User: Which surface of the target, a SAM-dependent methyltransferase from Demequina, does this 76-residue minibinder cover? Here are the sequences.
Target: MSDTEPRVTWEARYGASPVWSGRVNDTVRAWGDAHPPHPGGKALDLACGEGGDALWLAQAGWQVTGVDFASAAIARAKQAAAERGLTVTWFTADLATWAPDGAYGLVSLSFFHESRETRHAVWRVAASAVAQGGSLLITAHAPDADPTAPGPPAHRRFGLDELVDCIGEGWTLNYREASREAVGHHAGHVVTDMVAEFRREIAPGAPNAR
Starting binder: DDDDRDDELEREFNRMMRRLQRRLTVAFYRFLRRLRRAGMLDPEKVERLQEEFEEIMSRLSRRLRREFRRALRRRR

Reply: It covers a mixed surface. The target's Leu160, Asp161 and Val164 lie on a helix, Leu173 to Ser179 run along a strand, and loops contribute Pro143, Gly168 to Trp171 and Glu201 to Pro204. So there is a greasy patch around Val164 and Leu173, with charges around it: Glu169, Glu177 and Glu201 are acidic, Arg176 basic. The binder's helix 1 supplies most of the contacts, and helix 2 reaches the Arg176 end. Structures and outcomes alike are computed by models; no experiment has tested any of them.

User: Start near the beginning of helix 1, where the binder's Asp7 pairs with the target's Arg210. Is the D7Q variant likely to gain or lose affinity?

Reply: Likely neither; affinity is predicted to hold, and the starting design stays the current lead. Asp7 packs against Arg210 and forms a salt bridge with it. Gln7 has no charge to offer and makes no lasting contact with the target. Arg210 is the last residue of the target chain, so that bridge may be worth little.

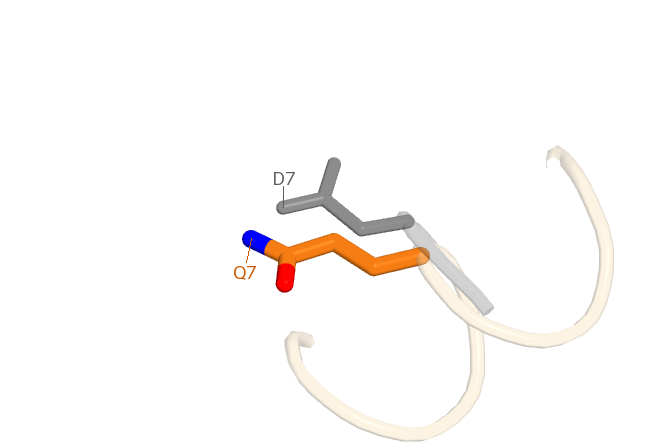
Close-up of D7Q, with the old side chain gray, the new one orange and no target residue near enough to be drawn in blue. These views use one predicted model apiece and draw its polar contacts as dashes; only those that persist from model to model count as bonds in the text.

User: The next trial pairs R33V on helix 1 with Q50R on helix 2. Stronger binder, weaker binder, or no change?

Reply: A weaker binder, by a large predicted margin, so neither swap is kept. In the current lead, Arg33 packs on Pro143, hydrogen-bonds to its backbone and bridges to Glu177, while Gln50 packs on Arg176 and Glu177 and hydrogen-bonds to the backbone of Glu177. With both swaps, the model can't settle on a binding arrangement. Val33 loses the positive charge that suits Glu177, and Arg50 brings a like charge towards Arg176; either could hurt, and the trial can't separate them.

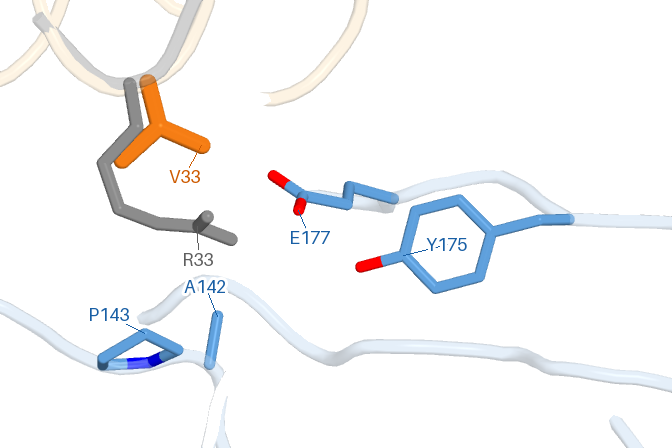
Close-up of R33V, laid onto the earlier design's pose, near the target's Pro143, Tyr175 and Glu177.

User: What about R18K together with Q50N? Does the pair affect how the binder binds the target?

Reply: It seems to: binding is predicted to weaken, and the current lead stands. Lys18 still packs on Glu201 and keeps its salt bridge. Asn50 keeps the hydrogen bond to the backbone of Glu177 and the packing on Arg176, but no longer packs on Glu177, perhaps because it is shorter. That is the only visible loss, and it may not be the whole story.

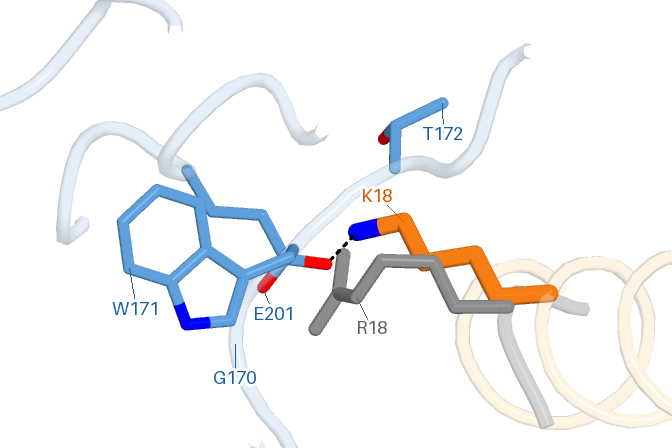
Close-up of R18K beside the target's Trp171 and Glu201.

User: Now D7N with V26Y, the second in the middle of helix 1. How should this variant be ranked against the current lead?

Reply: Far below it, according to the predictions, so both swaps are dropped. Val26 sits against the target's Leu160, Asp161 and Val164, and Asp7 holds Arg210. The double variant has no binding arrangement the model trusts. Tyr26 is much larger than valine and may not fit that spot. D7Q costs nothing on its own, which points towards position 26, but D7N is never tried alone.

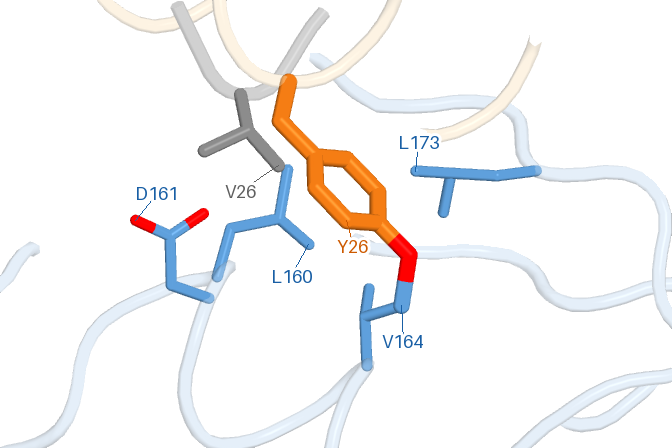
Close-up of V26Y against the target's Leu160, Asp161, Val164 and Leu173.

User: One turn before Val26 is Arg22, which packs on Val164, Glu169 and Leu173. Is R22M a stronger binder than the current lead, or a weaker one?

Reply: A stronger binder, the model predicts, and Met22 is carried forward. Arg22 also bridges to Glu169 and hydrogen-bonds to the backbone of Gly168. Met22 gives up both, keeps Val164 and Leu173, and adds Trp171 and Phe198 as the pose shifts. An uncharged, greasy side chain probably suits this patch better. As a single swap, it earns the credit itself.

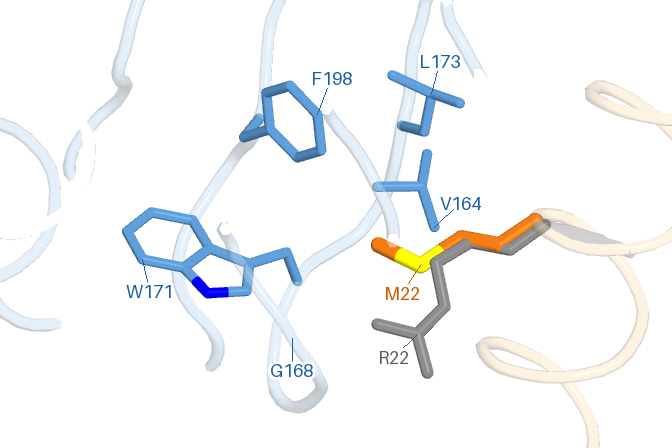
Close-up of R22M among the target's Val164, Trp171, Leu173 and Phe198.

User: On helix 2, E47D and E54D each shorten an acid facing Arg176. Do they leave the binder better or worse than the current lead?

Reply: Neither; predicted binding looks about equal, and the glutamates stay. Asp47 loses the salt bridge to Arg176 and only grazes it, whereas Asp54 keeps its bridge but not its packing. The charge that remains at 54 may be enough to hold the arginine.

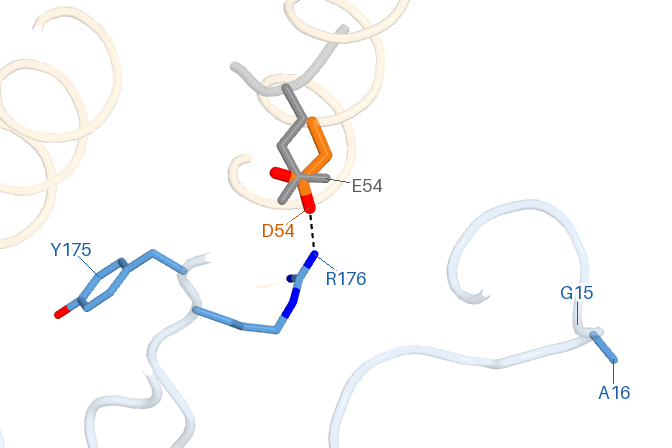
Close-up of E54D near the target's Tyr175 and Arg176.

User: Back on helix 1, T25W comes with R36K. Likely to gain affinity, or lose it?

Reply: Likely to lose a great deal of it, by prediction, so the current lead is unchanged. This is surprising locally: Trp25 still packs on Leu173 and Tyr175 and even adds a hydrogen bond to the backbone of Leu173, and Lys36 keeps Arg36's bridge to Glu177. But the pose shifts, and elsewhere Arg11 leaves Pro204 and Glu47 loses Arg176. The bulk of tryptophan may be what pushes the binder over, though the pair leaves that open.

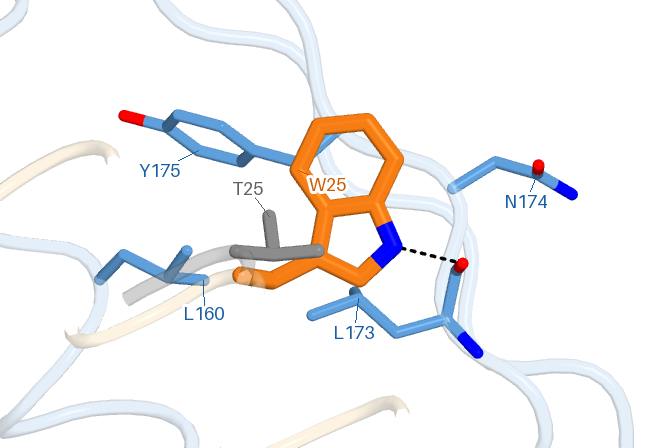
Close-up of T25W beside the target's Leu160, Leu173 and Tyr175.

User: R11W and Y29V change two more helix 1 positions. Stronger binder, weaker binder, or no change?

Reply: A weaker binder, on the model's estimate, and neither swap is kept. Trp11 packs on Pro204 just as Arg11 does. Tyr29 lies on Tyr175 and Glu177, but Val29 reaches only Tyr175, probably because it is smaller and has no ring. Arg33 picks up contacts with Tyr175 and Glu177, while Glu47 loses its bridge to Arg176. The loss at 29 is the clearest clue, not proof.

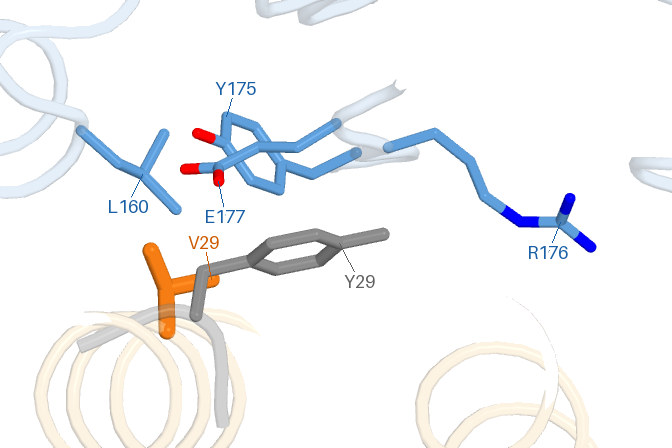
Close-up of Y29V near the target's Leu160, Tyr175 and Glu177.

User: Next, Q21N on helix 1 and E51D on helix 2. Does this pair affect how the binder binds the target?

Reply: It seems to: binding is predicted to improve, and both swaps join the current lead. Asn21 keeps Gln21's hydrogen bond to the backbone of Leu173 and now packs on that residue too. Glu51 hardly reaches Arg176, while Asp51 forms a salt bridge with it, a natural match of opposite charges. Arg18 also gains Gly170, and Arg33 gains a bridge to Glu177. The credit is shared.

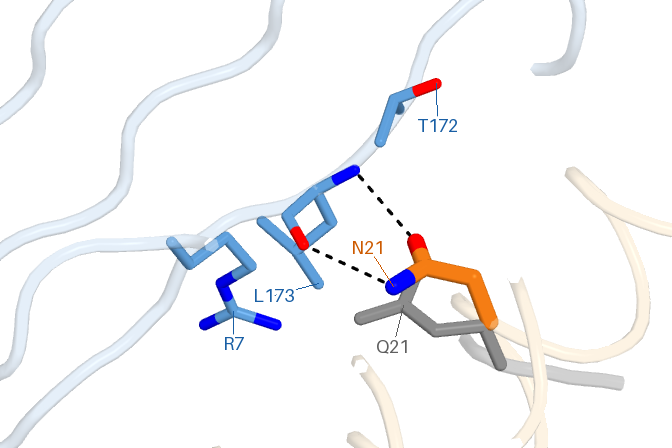
Close-up of Q21N near the target's Thr172 and Leu173.

User: R33F and E47R both alter charge. How should the variant be ranked against the current lead?

Reply: Level with it, by prediction, so Arg33 and Glu47 remain. Phe33 still packs on Pro143 but gives up the bridge to Glu177 and the hydrogen bond to the backbone of Pro143. Arg47 swaps a bridge to Arg176 for a passing touch, as like charges would suggest. Asp51 and Glu54 still offer that arginine negative charge, which may soften the loss.

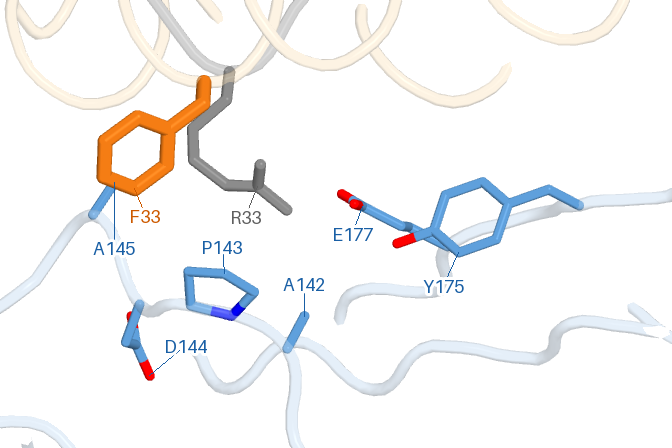
Close-up of R33F near the target's Pro143, Tyr175 and Glu177.

User: S58E sits further along helix 2, where Ser58 touches nothing on the target. Does it make a stronger binder or a weaker one?

Reply: Neither; it is predicted to bind equivalently, and Ser58 stays. Glu58 finds no lasting partner either. The pose shifts, and Arg11 loses Pro204 while Arg33 loses its bridge to Glu177, yet the ranking doesn't move. The contacts don't say why.

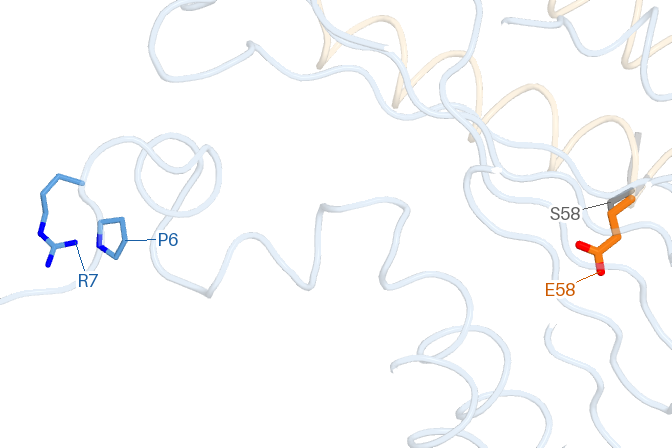
Close-up of S58E, with the target's Pro6 and Arg7 nearest.

User: E54Q takes the charge off a residue that bridges to Arg176. Better or worse than the current lead?

Reply: Neither; the model expects about equal binding, and Glu54 stays. Gln54 replaces the salt bridge with a hydrogen bond to Arg176, so the partner is kept without the charge. Thr25 gains packing on Tyr175, and Arg18 loses Gly170. A polar side chain seems to be enough here.

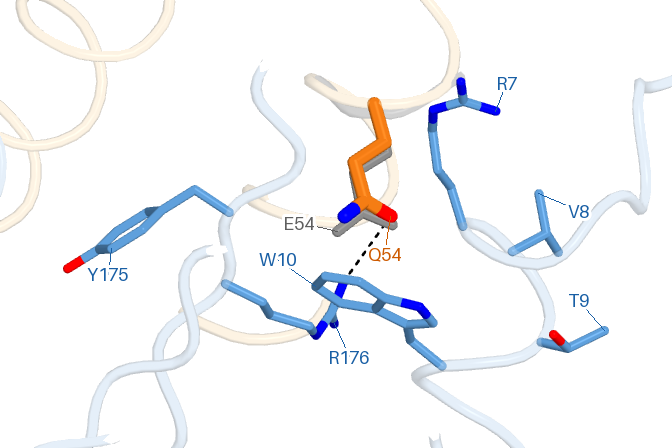
Close-up of E54Q near the target's Tyr175 and Arg176.

User: Then E47M, paired with R69A far along helix 2. Likely to gain affinity, or lose it?

Reply: Likely neither; affinity is predicted to hold, and neither swap is adopted. Met47 has no charge for Arg176 and merely brushes it. Position 69 touches nothing before or after. Arg36 gains a bridge to Asp144. Losing Glu47's bridge again carries no visible cost.

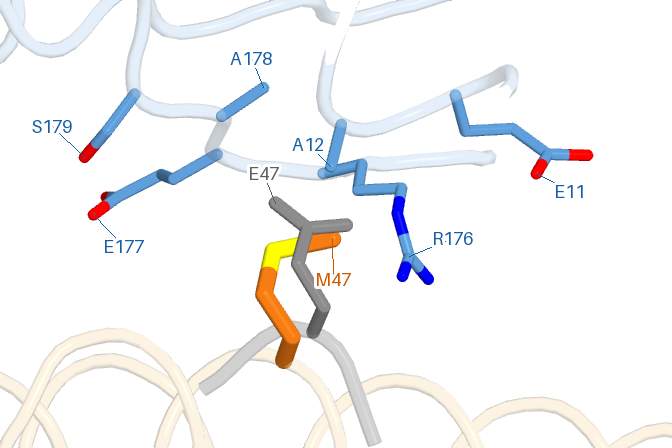
Close-up of E47M near the target's Arg176, Glu177 and Ser179.

User: R18K returns, this time with D51E. Stronger binder, weaker binder, or no change?

Reply: A weaker binder, the predictions say, so Arg18 and Asp51 stay. Lys18 packs on Gly170, Trp171 and Glu201 exactly as Arg18 does. Glu51 loses the bridge to Arg176, which fits the earlier gain with Asp51. Pro43 gains Ser179 and Gln50 gains Glu177, without making up the difference. Lys18 has now been in two weaker pairs, but never alone.

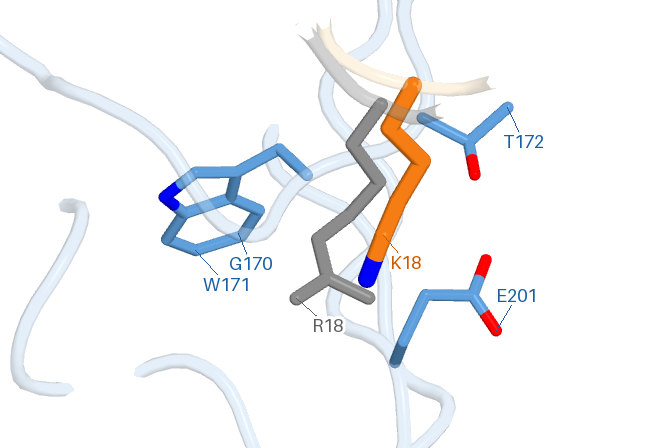
Close-up of R18K beside the target's Gly170, Trp171 and Glu201.

User: N14Q and R18Q put two glutamines on helix 1. Does this pair affect how the binder binds the target?

Reply: It seems to: binding is predicted to improve, and both swaps are carried forward. Asn14 touches nothing, while Gln14 packs on Pro204, perhaps thanks to its extra length. Gln18 keeps Gly170 and Trp171 but lets go of Glu201, so a positive charge there looks dispensable. Glu10 also comes to rest on Pro204. The two swaps can't be credited separately.

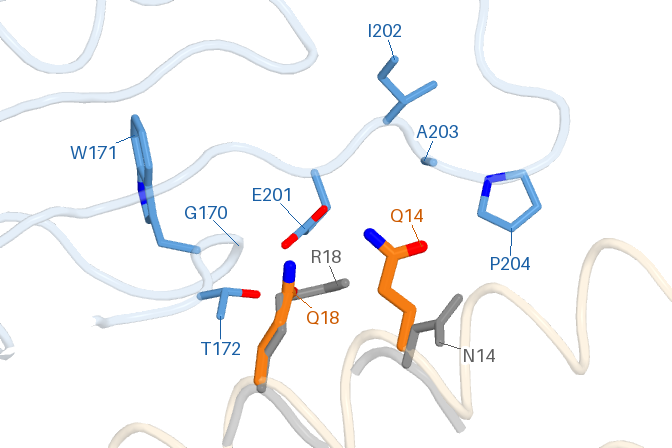
Close-up of R18Q and N14Q near the target's Gly170, Trp171, Glu201 and Pro204.

User: Where does that leave the lead?

Reply: The overall best carries R22M, Q21N, E51D, N14Q and R18Q, and is predicted to bind far better than the starting design.
Final binder: DDDDRDDELEREFQRMMQRLNMRLTVAFYRFLRRLRRAGMLDPEKVERLQDEFEEIMSRLSRRLRREFRRALRRRR

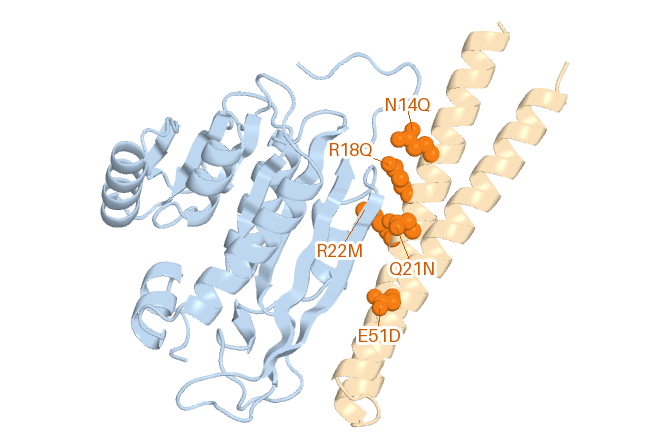
The whole final complex, target pale blue and binder pale orange, with the side chains that differ from the start as orange spheres.

User: So what does this target want from a binder?

Reply: The predictions favor a greasy centre on helix 1. Position 22 wants an uncharged, apolar side chain such as methionine, the best-supported lesson because it was tested alone. Valine at 26 and threonine at 25 are worth keeping: the large aromatics tried there came in pairs that fell badly. Tyrosine suits 29, with less certainty.

Around that centre, asparagine at 21 and glutamines at 14 and 18 are favored, though each arrived with a partner swap. On helix 2, aspartate at 51 looks like the best match for the target's Arg176. Positions 47 and 54 are more forgiving, and glutamine at 50 is safer than arginine or asparagine, both of which appear only in weaker pairs. Position 33 accepts arginine, and phenylalanine in a level pair, but valine appears only in a failed one.

Avoid crowding 25 and 26, and don't count on every salt bridge: those at 7 and 22 go without a predicted penalty.